Single mutations in a nanobody against a molybdopterin synthase sulfur carrier subunit

A lysine on a helix stood out in the binding site, a positive charge on a surface rich in aspartate and glutamate. It belonged to the target, the molybdopterin synthase sulfur carrier subunit from Candidatus Marsarchaeota group 2. The binder was a 116-residue nanobody. All structures and all effects of mutation were predicted computationally rather than measured.

Target sequence: MKVTVRYFARLREMLGKSSDEFELEDSSTIMDLLNLLSTRYPNLKSAVFENDGKTLKKIYQVLVSGQHVSEPNRKLHDGDIVAILPPVAGG

Starting nanobody: QVQLQESGGGLVQAGGSLRLSCAASGNTSSINSVGWYRQAPGKEREFVAGILSRNTHYADSVKGRFTISRDNAKNTVYLQMNSLKPEDTAVYYCAADISGSPELYWGQGTQVTVSS

Backbone model:
Amino acid sequence: MKVTVRYFARLREMLGKSSDEFELEDSSTIMDLLNLLSTRYPNLKSAVFENDGKTLKKIYQVLVSGQHVSEPNRKLHDGDIVAILPPVAGG
Amino acid sequence: QVQLQESGGGLVQAGGSLRLSCAASGNTSSINSVGWYRQAPGKEREFVAGILSRNTHYADSVKGRFTISRDNAKNTVYLQMNSLKPEDTAVYYCAADISGSPELYWGQGTQVTVSS
């Protein structure tokens, strides 16, 4: 399946790009994607994760196709757009 | 702790092949994913390929020429490099994403030199 990742604000500036595409095995989760990003961009891991290496810092949140996701083991689907951005008060 | 040891680098002519190895030891069950990176003289280190379980991904510059794979019995990740070009010349590093650490854990690097 193909998934698009979008980077905003500090992450966009740090990486020098606004998006990536990843080809993932079916049943891959949001956590799988975040772990792949940690190796794709070494500086991203320390910038966005807590010291446990798998909990996002409170200043970030993950949206999947525009919806906030609180469970990192949630499966991704073909065509999903994953946004990593700072928390914003409801719309 | 996890230790990573790269091997398999060397001198090869353009069009040739090399296979790099990244052998892991120590608390290898804490490794989430492994990546290969390279750094040419005067350039920043760049991502080459990564593997998590069966998920693989590659930098555009190596896609179709390089293959990352894993041998769980040996706790070793491989980078098969085919159709090598002079611009592939660099020190190649492996690094692991470790549970409980905010930083990647890096190997010491292995030199790959591709002559024309």

Residues were numbered sequentially along each chain, not by an antibody scheme. In the starting model, the nanobody's CDR2 lay against target residues from Phe22 to Arg40, and CDR1 met target Asn35. CDR3 reached the target's lysine, Lys45, and the loop beyond it, while framework aromatics covered target Thr39, Arg40 and Pro42. Each round made one mutation in the current lead, initially this starting design.

When S101E was introduced into the current lead in round 1, predicted binding was essentially unchanged. This CDR3 residue hydrogen-bonded to target Lys45 through its backbone, which glutamate did as readily as serine. The added charge formed no salt bridge, and the mutation was not kept.

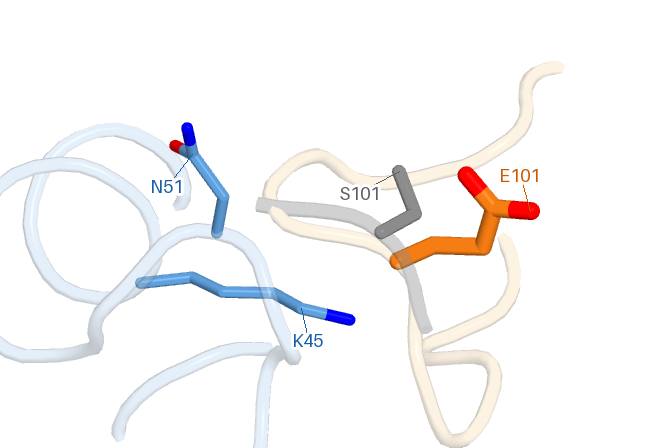
S101E near target Lys45 and Asn51, with the old side chain in gray, the new one in orange and target residues in blue. The close-ups each come from a single predicted structure, whose polar contacts are dashed; the text goes by what most predictions agree on, which may be fewer bonds.

The takeaway for N55D in round 2 was that predicted binding deteriorated sharply. In CDR2, Asn55 had hydrogen-bonded to target Ser28 and the Glu25 backbone while resting against Leu24, Glu25 and Leu36. The aspartate variant could not be placed reliably on the target and was discarded. Its negative charge was probably repelled by this acidic patch.

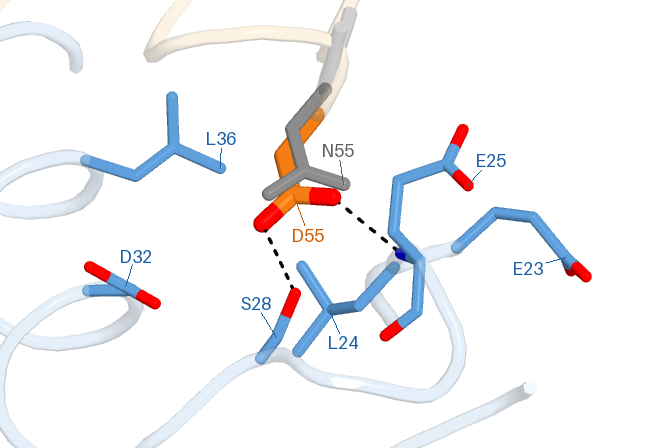
N55D with target Glu23, Leu24, Glu25, Ser28, Asp32 and Leu36.

In short, R54G in round 3 likely made no change to modelled binding. Arg54 of CDR2 had leaned on target Glu25, which glycine only grazed. The long basic side chain therefore seemed to contribute little, and the current lead stood.

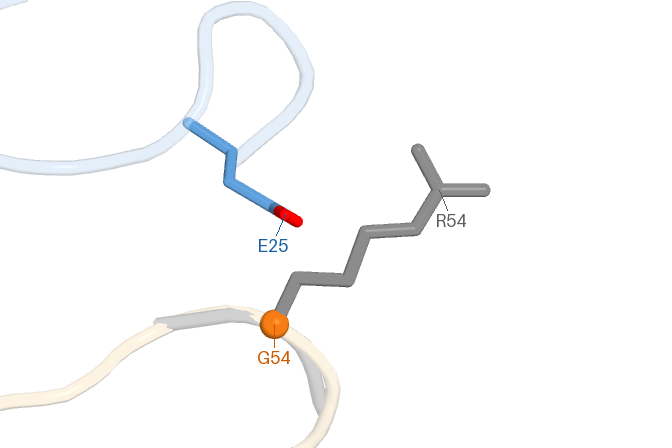
R54G beside target Glu25.

Round 4 logged E103D, with predicted affinity maintained. Glu103 of CDR3 had only brushed target Lys45 and Ser46, and the shorter aspartate retained a faint contact with Lys45. CDR1 lost its contacts with target Asn35 at no evident cost. The mutation was not adopted.

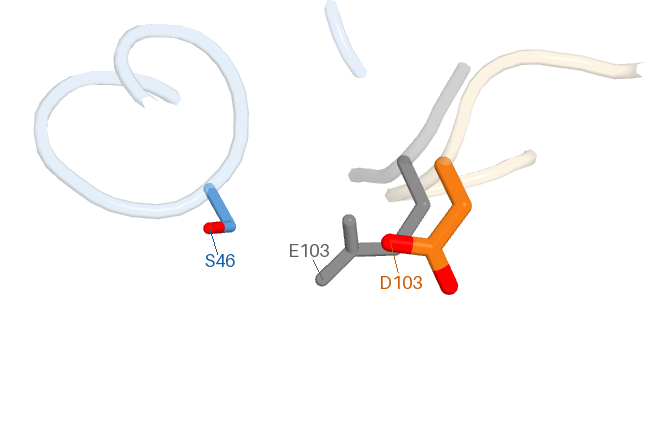
E103D beside target Ser46.

Against the target, the R54H variant of round 5 was predicted to perform on par with the current lead. Histidine lay against target Glu25 as arginine had, again suggesting that this position did not need a full positive charge. The nanobody retained Arg54.

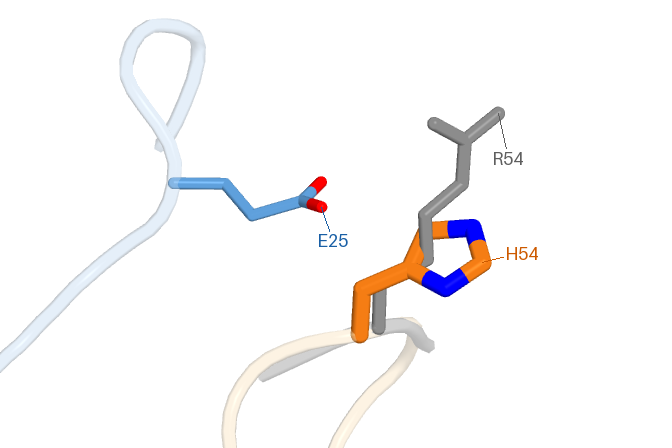
R54H beside target Glu25.

When I51V was introduced in round 6, computed binding stayed about the same. Ile51 of CDR2 had scarcely reached target Leu36, and the smaller valine made no consistent contact with the target. There had apparently been little to lose, and isoleucine was left in place.

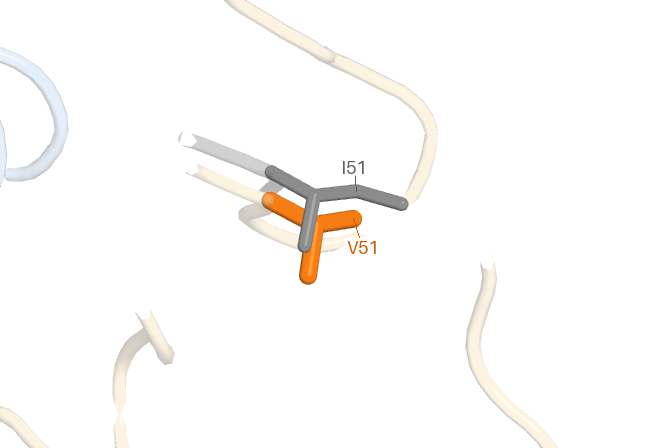
I51V, with no target residue near enough to be drawn.

For E103Y in round 7, the takeaway was that predicted binding held steady. Tyrosine, like the glutamate before it, only skimmed target Lys45, and its ring found no surface to settle on. The current lead was unchanged.

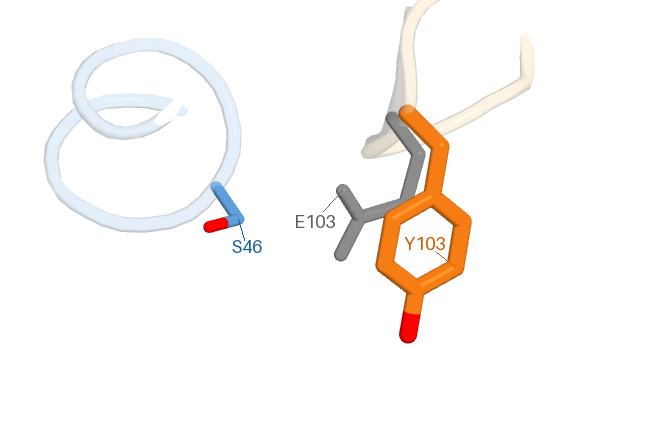
E103Y beside target Ser46.

Put briefly, G100S in round 8 was expected to leave binding much as it was. Gly100 of CDR3 had formed a backbone-to-backbone hydrogen bond with target Asp52, whereas serine made only glancing contact with Asn51 and Asp52. Elsewhere, nanobody His57 gained a hydrogen bond to target Arg40, which may have compensated. The mutation was set aside.

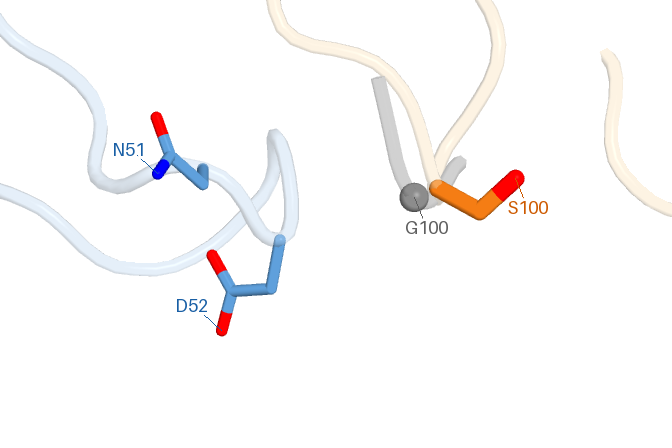
G100S with target Asn51 and Asp52.

Round 9 tested T56R, and computed affinity was maintained. Thr56 of CDR2 had sat just within reach of target Glu23. Arginine can pair with glutamate, but here it formed no lasting contact with the target and was not carried forward.

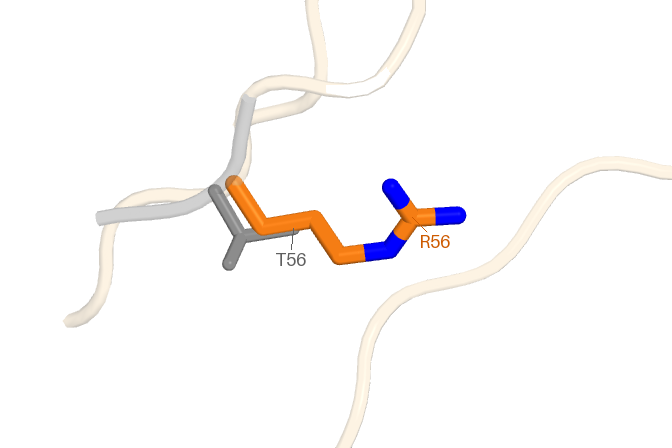
T56R, with no target residue close enough to be shown.

Against the target, the L52Q variant of round 10 was predicted to perform better than the current lead. Leu52 of CDR2 had rested on Asp32, Asn35 and Leu36 of a target helix. Glutamine preserved that packing and added a hydrogen bond to Asp32. An amide can donate a hydrogen bond to a carboxylate where leucine cannot, which plausibly outweighed the loss of backbone bonds from nanobody Ile98 and Pro102 to target Lys45 and Ser46. This variant became the current lead.

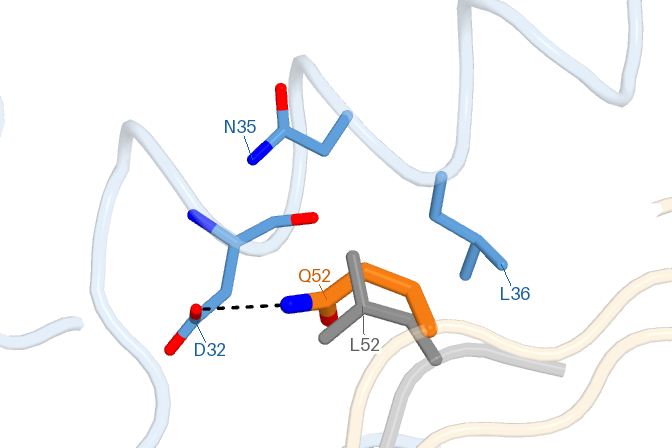
L52Q with target Asp32, Asn35 and Leu36.

When Q52D was introduced into that lead in round 11, predicted binding was greatly weakened. Glutamine had been bonded to target Asp32, but with aspartate no dependable arrangement of the complex emerged. The likely cause was a shorter side chain that could not donate the bond and set one negative charge against another. The nanobody kept Gln52.

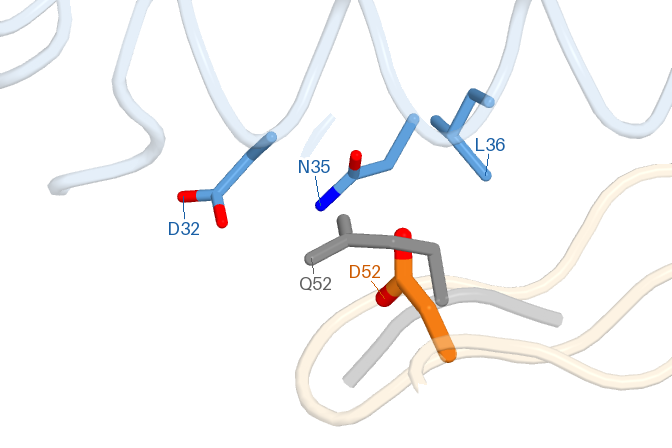
Q52D with target Asp32, Asn35 and Leu36.

The takeaway for N55M in round 12 was that modelled binding deteriorated. Methionine lay against target Leu24 and Glu25 but lacked asparagine's hydrogen bonds to Ser28 and the Glu25 backbone. Nanobody Gln52 also exchanged its bond to the target Asp32 side chain for bonds to the helix backbone. Taken with N55D, this suggested that the position needed a neutral hydrogen-bond donor. The mutation was rejected.

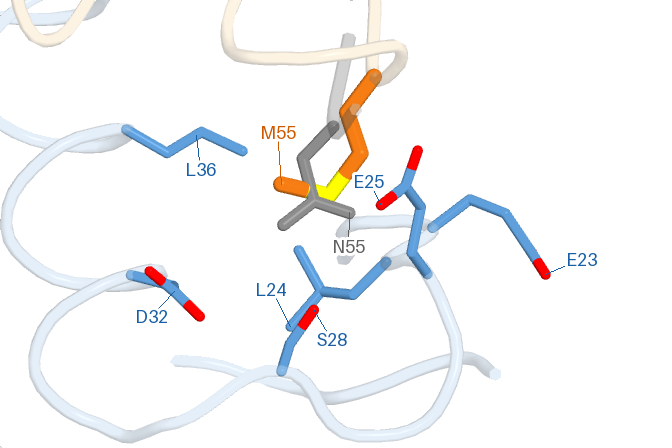
N55M with target Glu23, Leu24, Glu25, Ser28, Asp32 and Leu36.

In short, D97N in round 13 was predicted to give better binding. Asp97 of CDR3 had contacted target Ser38 and formed a salt bridge with Lys45. Asparagine gave up the salt bridge but held Lys45 by a hydrogen bond, and also bonded to the side chain and backbone of target Asn35. Nanobody Ser33 gained a hydrogen bond to target Thr39, and nanobody Ile98 recovered its backbone bond to Lys45. An amide that both donates and accepts apparently suited this spot better than a charge. The L52Q/D97N variant became the current lead.

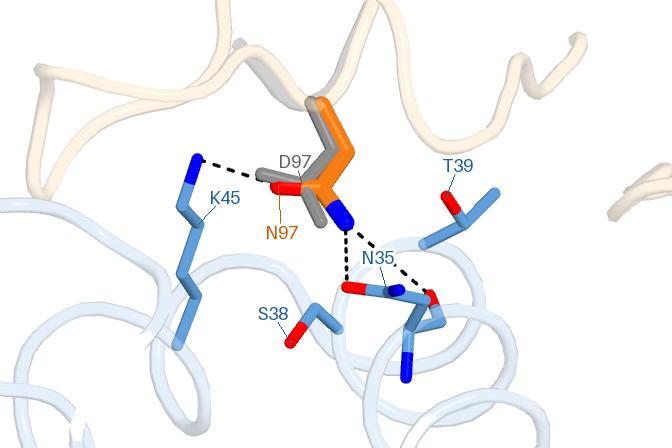
D97N with target Asn35, Ser38, Thr39 and Lys45.

Round 14 logged E103G, with expected affinity maintained. In place of glutamate's marginal contacts, glycine formed a backbone hydrogen bond to target Lys45. Nanobody Tyr37 gained a bond to the target Arg40 backbone, while nanobody Trp106 lost contact with target Pro42. These shifts brought no clear net benefit, and the mutation was not kept.

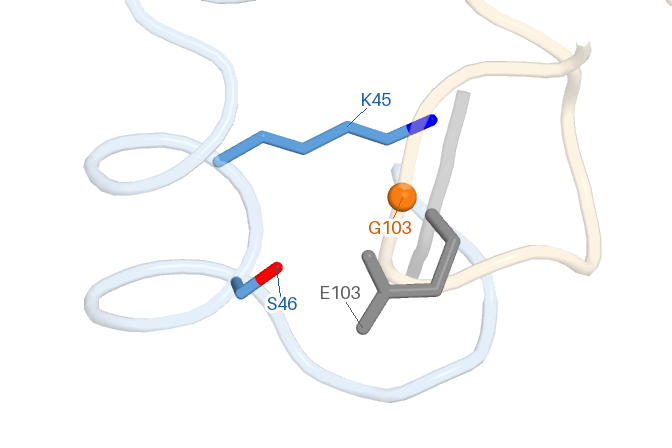
E103G with target Lys45 and Ser46.

Against the target, the Q52L variant of round 15 was predicted to perform worse than the current lead. The restored leucine sat against target Asp32, Asn35 and Leu36 but could not hydrogen-bond to Asp32. Nanobody Ser33 also lost its bond to target Thr39, and nanobody Trp106 its contact with target Pro42. The reversion indicated that glutamine still mattered alongside Asn97, and both were retained.

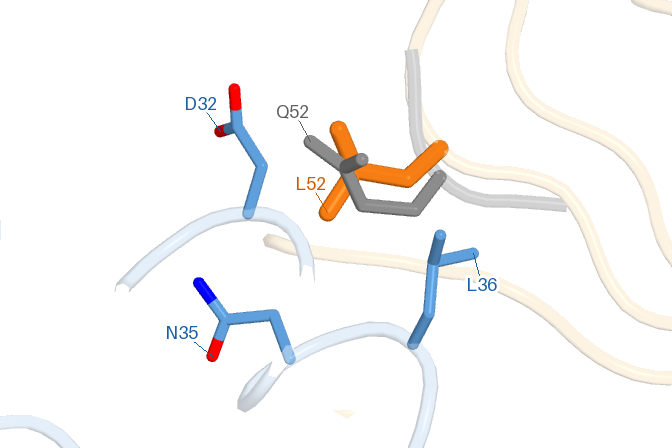
Q52L with target Asp32, Asn35 and Leu36.

When R54G was introduced into the L52Q/D97N lead in round 16, predicted binding was essentially unchanged. As before, removing the arginine side chain left only a slight contact with target Glu25. Nanobody Trp106 parted from target Pro42 without evident penalty, and the current lead stood.

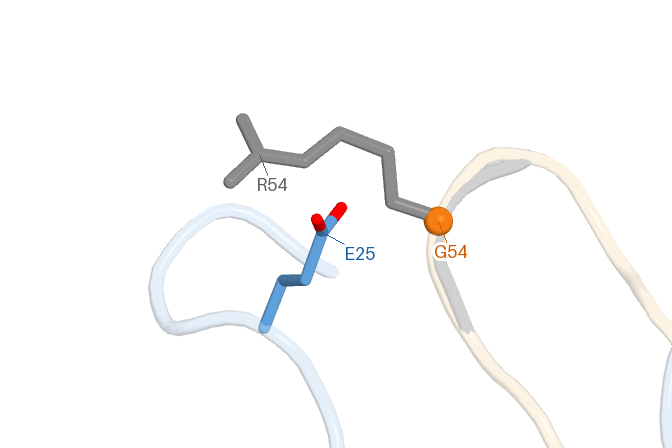
R54G next to target Glu25.

The best design overall was L52Q/D97N. It was predicted to bind far better than the starting nanobody, although its interface was modelled with only moderate confidence.

Final nanobody: QVQLQESGGGLVQAGGSLRLSCAASGNTSSINSVGWYRQAPGKEREFVAGIQSRNTHYADSVKGRFTISRDNAKNTVYLQMNSLKPEDTAVYYCAANISGSPELYWGQGTQVTVSS

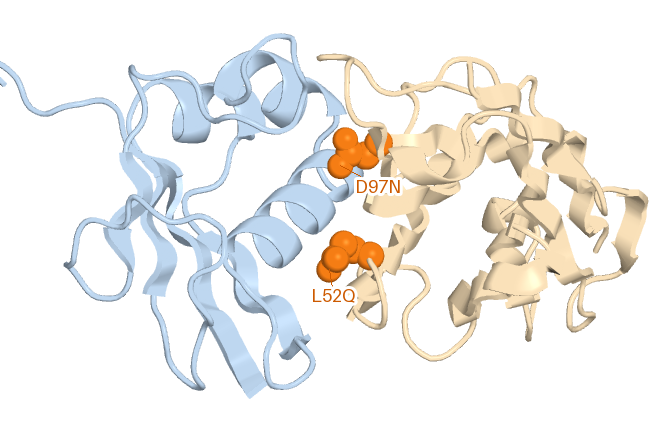
The whole final complex, with the target in pale blue, the nanobody in pale orange and the side chains changed by L52Q/D97N as orange spheres.

For this target, the predictions favored neutral amides at three binder positions. Position 52 did best with glutamine, which packed along the target helix and hydrogen-bonded to Asp32. Position 55 did best with asparagine, bonded to target Ser28 and the Glu25 backbone. At position 97, an asparagine linking target Asn35 and Lys45 was preferred even to a salt bridge. Around these, binder Tyr37, Phe47 and His57 supplied aromatic packing, CDR1 met target Asn35 and Thr39, and the CDR3 backbone engaged target Lys45, although the aromatics and CDR1 were never mutated.

The substitutions tried at binder positions 51, 54, 56, 100, 101 and 103 made little computed difference. The predictions argued against hydrophobic replacements that sacrificed the hydrogen bonds at positions 52 and 55, and most strongly against aspartate at either position, facing the target's acidic patch around Glu25 and Asp32.